# Designing an antibody Fv against a plant CDGSH zinc finger protein

The target is an iron-binding zinc finger CDGSH type domain-containing protein from Viridiplantae.

Target sequence: PRHPRLPPTDQPTHPSPGRVRARRGLVAVRAEAGVGGINPSIRKEEEKVVDTVLAGELSKPLTPYCRCWRSGTFPLCDGSHLKHNKATGDNVGPLLVKK

Starting heavy (HC) and light (LC) chains, each numbered sequentially: VH: QVQLVQSGAEVKKPGASVKVSCKAFGYSITYDLIHWVRQAPGQGLEWVGWIFALDGDTNYAQKFQGRVTMTRDTSISTAYMELSRLRSDDTAVYYCARAFVISIDKNFLDYWGQGTMVTVSS VL: DIQMTQSPSSVSASVGDRVTIACRASQSVGNDLNWYQQRPGKAPQLLIYAVDNLESGVPSRFSGSGSGTDFTLTINSLQPEDFATYYCQQSDGYQWTFGGGTKLEIK

Here is the predicted structure of the unmutated complex.
């Protein structure tokens, strides 16, 4: 799926000593691997998470695909966005593909 | 919590039409399939069809094709079912029920309206 | 259209009995098979979804099993409140269908 690009911020970032030196704290790096990213946990052993779907093989009138990166049935939506939104105030929903 | 409230009982003559409403309280129906299921007195459940509230797309059981029209108004979270050219064997309780389509594992009817009795008699 | 055949159409049983209700689809529905309970004078309520998942609040004496075309609802240790009609229902694709129902009467 396509993601909107966030513009670079013109504001100075926090000049914290812990910034960008995560390699020195290997355990801390692993503990925080998903904190700043969109994908906290899905198939992290892969270089890039890419799924393909054959449109002709969809069997349902509507097929929901995950856009929250929290689904236990990724790339299919399992409703995890609802829990995520409740916790964060966000408004994420699935991509609904009509056959 | 989700609550589906249907319009009141109707008495109709053969040949007339009836339109039953189903209003959702506590949420918007926009991303739901709203199903209609009927039950003649003493009989089993019979699926009539569904409407996807977002775009108004419908699917009807073959038996009702040409006689049923389902519509919705998402601004008031309400779905409608209209059945035309009524016959005495259309006498039934008509239920609305929702299927929550934004999760692949929610392919069932989890909330039901209270039912609307439609009586067709000459 | 996928036809759903339920058997038996009715059953009489005593409190404490084990009751089994069968549901057969005319073609495979995968795991898209649900069960509903309807008490007299009430709207149906979801009991079991996707073959064997109990809806919240449903007692553990209810269970579902099966796959493809053959499915079973089992009620262990029948209670007086289980007097109701039970419906299977397939949700595979565009057309949904119910079985004919099984009326459970407590002796």

All structures and effects below are a model's predictions, unverified by measurement.

## Around target K60, P61 and K98

The first mutant is HC W50Y, at a CDR-H2 tryptophan that rests on target P61. It is predicted to be neutral, so the starting design remains the parent, the best design so far and the base for each new mutant. Tyrosine only grazes the proline, but HC F52 gains contact with target L96, which may compensate.

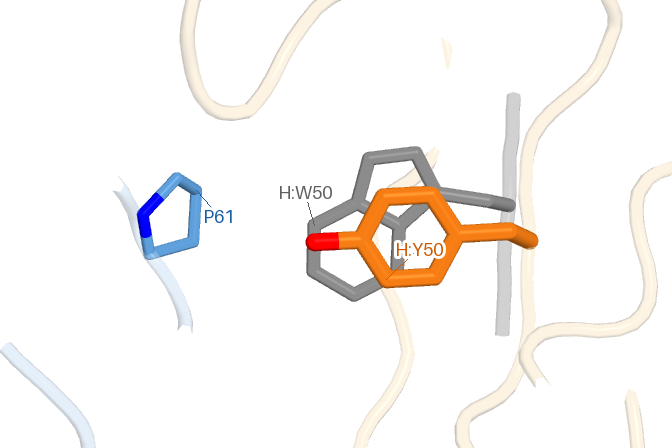
HC W50Y beside target P61, with the old side chain gray, the new one orange and the target blue. The close-ups each come from a single predicted structure, whose polar contacts are dashed; the discussion ignores those that don't recur across predictions.

Next come HC D55K, HC S103N and LC Y94F. In the parent, HC D55 forms a salt bridge with target K98, HC S103 hydrogen-bonds to the backbone of target D78, and LC Y94 lies on target P61 while bonding to the backbone of target K99. Predicted affinity is about the same, and the parent stays. The salt bridge and the tyrosine's hydrogen bond disappear, while asparagine preserves the serine's bond. New packing, including LC F94 against target K60 and K99, may offset the losses.

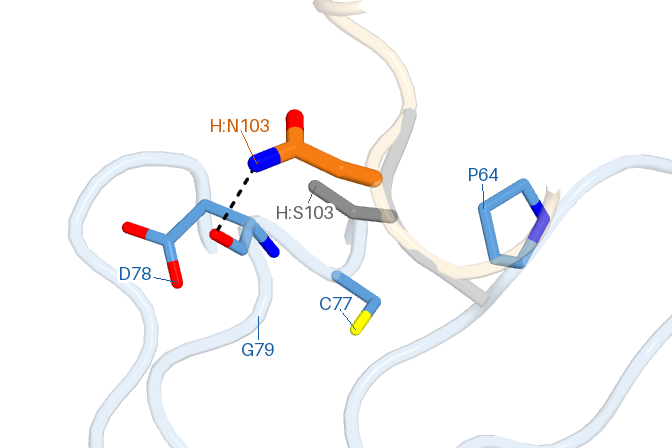
HC S103N with target P64, C77, D78 and G79.

HC D55G and LC D32S replace aspartates that pair with target K98 and K60, respectively. Together they are expected to hurt, and are dropped. The model cannot place this Fv reliably. Since the previous mutant tolerates losing HC D55, suspicion falls on LC D32S, though glycine could also loosen CDR-H2.

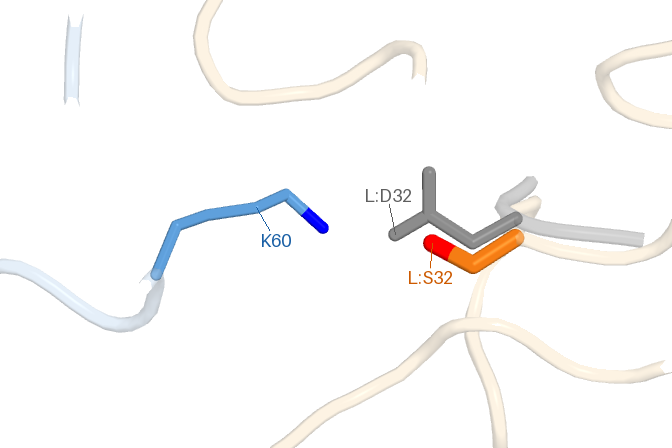
LC D32S overlaid on the parent's pose, with target K60.

## CDR-H3 and its neighboring loops

HC L33F and HC I102L change a leucine that brushes target L62 and an isoleucine that sits against target H81, P94 and L96. The pair is expected to enhance affinity, and this mutant becomes the parent. HC F33 presses against target L62, HC L102 keeps target P94 and L96, and HC D57 adds packing with target K98. A closer hydrophobic fit is plausible, but neither edit can take the credit alone.

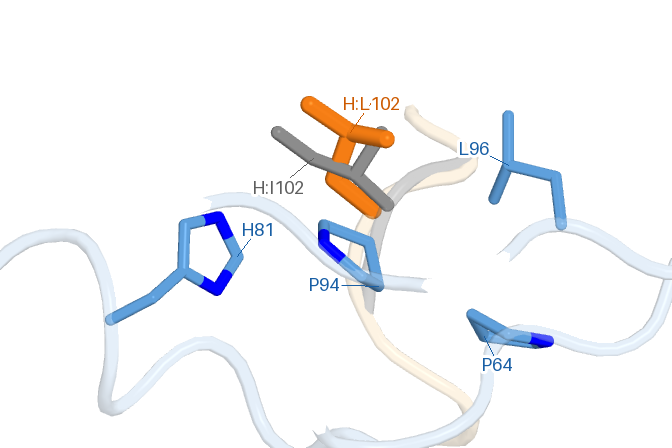
HC I102L with target P64, H81, P94 and L96.

HC S103I replaces the serine that touches target D78 and bonds to its backbone. Little change in affinity is expected, so the parent is kept. Isoleucine lies against target D78 and G79, apparently an even trade of a hydrogen bond for packing.

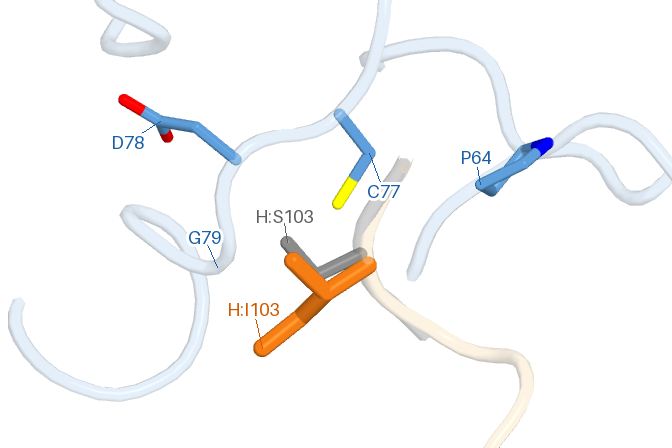
HC S103I with target P64, C77, D78 and G79.

Another mutant combines HC F33L, HC L102A and LC D92Y. The old residues contact target L62, cover target P94 and L96, and pair with target K60, respectively. Predicted affinity is lower, and the edits are discarded. HC L33 hardly reaches its partner, HC A102 retains only target P94, and LC Y92 rests on target S59 with no salt bridge. HC S103 also loses its hydrogen bond. Lost packing and lost charge pairing may both contribute.

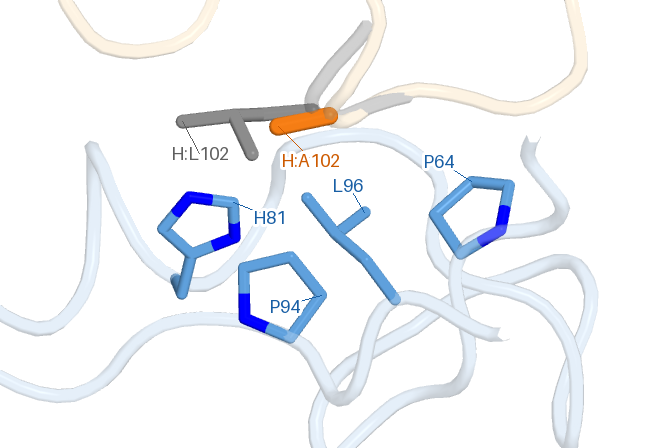
HC L102A with target P64, H81, P94 and L96.

HC N107W, LC D32Q and LC G93H all lie near target K60. HC N107 skims that lysine, LC D32 forms a salt bridge with it, and LC G93 lightly touches target S59 through P61. The combination is predicted to be strongly deleterious and is not kept. No dependable binding arrangement emerges. Adding two bulky rings while removing a negative charge may leave the lysine crowded and poorly paired.

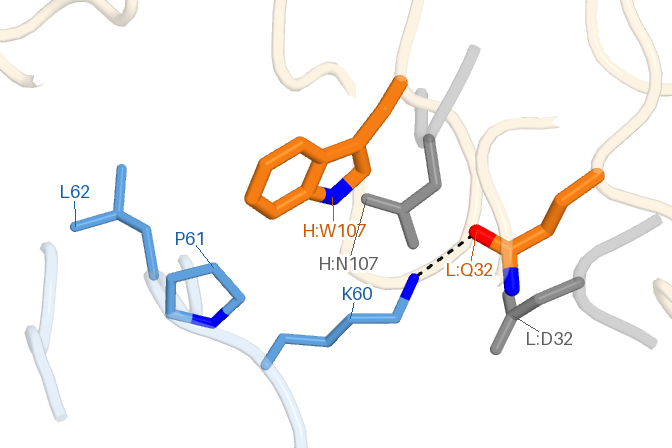
HC N107W and LC D32Q with target K60, P61 and L62.

HC I104V shortens a residue that nestles against target P64 and L76 and shares a backbone hydrogen bond with target C77. The edit is predicted to be neutral, leaving the parent in place. Valine keeps all these interactions, so isoleucine's extra carbon seems dispensable.

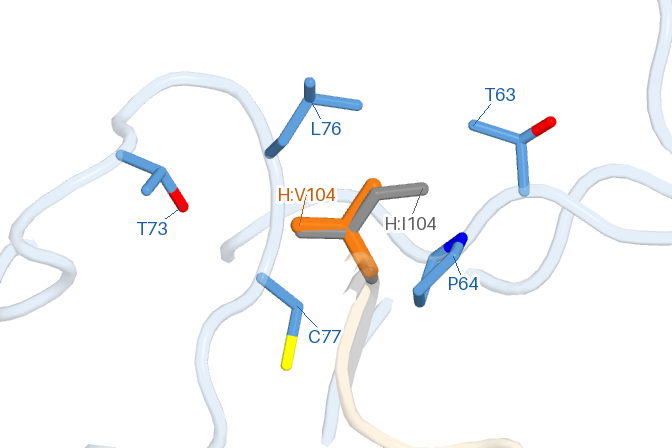
HC I104V with target T63, P64, T73, L76 and C77.

HC L102Y and LC Y94I alter the leucine on target P94 and L96 and the tyrosine that engages target P61 and K99. They are expected to reduce affinity sharply, and both are dropped. The complex is too uncertain to read contacts from. Tyrosine may be too large at HC 102, or LC 94 may need its aromatic ring.

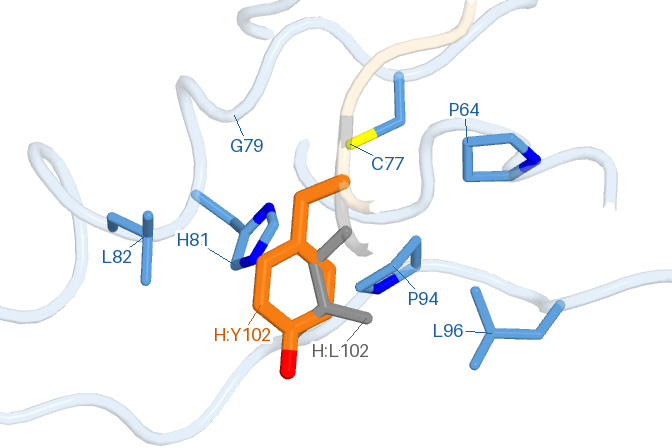
HC L102Y with target P64, C77, G79, H81, L82, P94 and L96.

## The tip and base of CDR-H3

HC L102I, HC S103N and HC I104T rewrite a stretch that contacts, in turn, target P94 and L96, target D78, and target P64, L76 and C77. Predicted affinity hardly moves, and the parent stays. The contacts shift considerably, however. HC I102 keeps target L96, HC N103 hydrogen-bonds to target G79 and H81, and HC T104 moves to target D78. HC D105 takes over target L76 and the backbone bond to target C77, suggesting that the loop compensates by slipping along the surface.

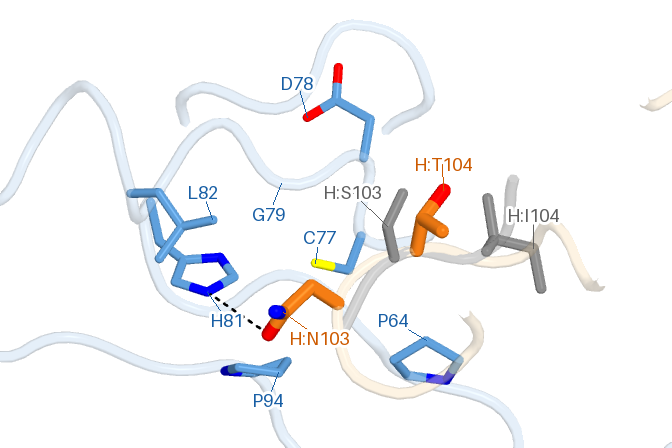
HC S103N and HC I104T with target P64, C77, D78, G79, H81, L82 and P94.

HC A99Q changes an alanine at the loop's base that has no consistent contact with the target. It is expected to help, and joins the parent. Glutamine makes no lasting contact either, so the interface contacts do not explain the gain. An effect on loop shape is one possibility.

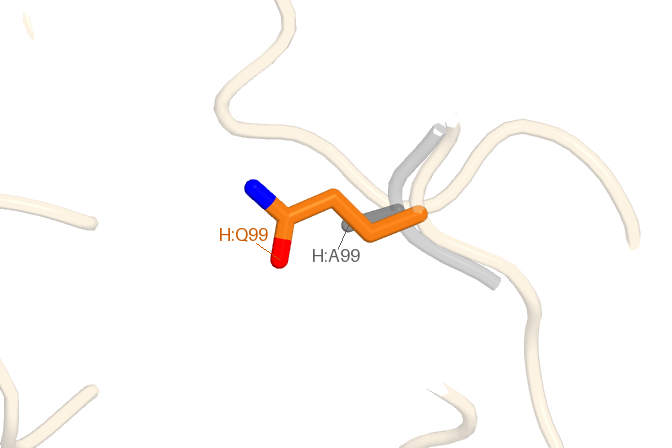
HC A99Q, with no target residue close enough to draw.

HC I104L swaps the isoleucine on target P64 and L76 for its isomer. Predicted affinity is much lower, so isoleucine stays. Leucine holds target L76 and the backbone bond to target C77 but loses target P64, and HC S103 loses its bond to target D78. Given valine's result, branching at the beta carbon probably helps this position fit.

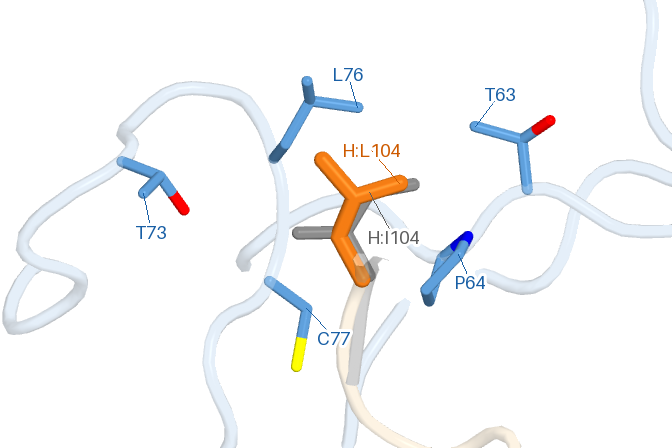
HC I104L with target T63, P64, T73, L76 and C77.

## Target L62 and the L76 to G79 loop

HC V101Q, HC I104F and LC D32Y replace the valine on target L62, the isoleucine on target P64 and L76, and an aspartate paired with target K60. This mutant is expected to hurt greatly and is set aside. The model finds no convincing placement for it. Polarity against a leucine, excess bulk at HC 104 and a missing salt bridge are all possible causes.

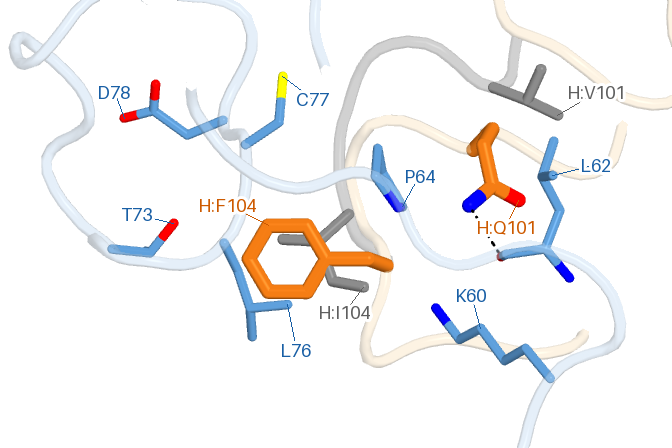
HC I104F and HC V101Q with target K60, L62, P64, T73, L76, C77 and D78.

HC F33L, HC I34M and HC S103I change the phenylalanine on target L62, a neighbor with no stable target contact, and the serine bonded to target D78. The set is predicted to be beneficial and gives the new parent. HC L33 now sits against target L62, HC M34 makes no regular contact, and HC I103 covers target D78 and G79. Because HC S103I alone is neutral in an earlier parent, the gain may depend on the CDR-H1 edits or on the combination.

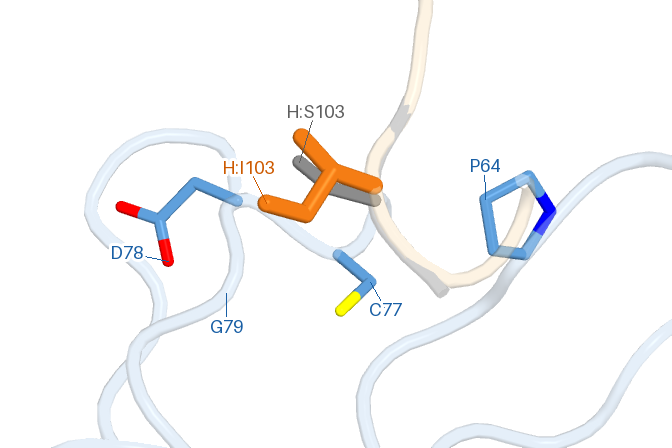
HC S103I with target P64, C77, D78 and G79.

HC I104S puts a small polar residue in place of the isoleucine on target P64 and L76. It is expected to reduce affinity and is not adopted. Both contacts and the backbone bond to target C77 persist, so the contact pattern does not explain the drop. Serine probably buries less nonpolar surface.

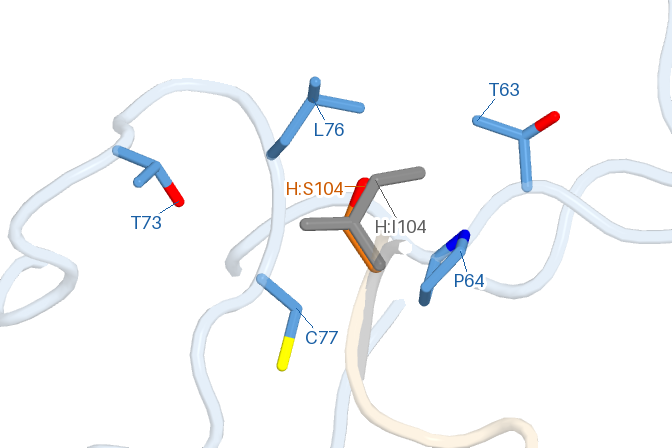
HC I104S with target T63, P64, T73, L76 and C77.

## The whole interface

The best design carries HC I34M, A99Q, I102L and S103I, and its predicted affinity is far higher than the starting design's, with a confidently modelled interface.

Final sequence: VH: QVQLVQSGAEVKKPGASVKVSCKAFGYSITYDLMHWVRQAPGQGLEWVGWIFALDGDTNYAQKFQGRVTMTRDTSISTAYMELSRLRSDDTAVYYCARQFVLIIDKNFLDYWGQGTMVTVSS VL: DIQMTQSPSSVSASVGDRVTIACRASQSVGNDLNWYQQRPGKAPQLLIYAVDNLESGVPSRFSGSGSGTDFTLTINSLQPEDFATYYCQQSDGYQWTFGGGTKLEIK

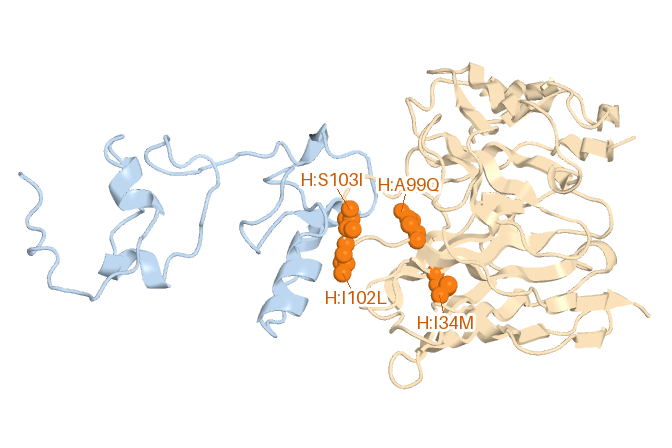
The final complex, with the target pale blue, the binder pale orange and side chains that differ from the start as orange spheres.

The predictions favor hydrophobic packing supported by acidic partners for the target's lysines. HC L33, F52 and V101 cover target L62, while the aromatic HC W50 and LC Y94 meet target P61. LC D32 and D92 pair with target K60, and HC D55 and D57 with target K98, where HC D55 appears more replaceable.

In CDR-H3, the model prefers leucine or isoleucine at HC 102, near target P94 and L96, and accepts serine, asparagine or isoleucine at HC 103. HC 104 does best with isoleucine or valine against target P64 and L76, its backbone bonded to target C77.

The predictions argue against leucine or serine at HC 104, and the tolerated threonine comes with a rearranged loop. They also caution against removing either aspartate at target K60, crowding that lysine, or making HC 102 tiny or aromatic, although that evidence comes only from combined edits.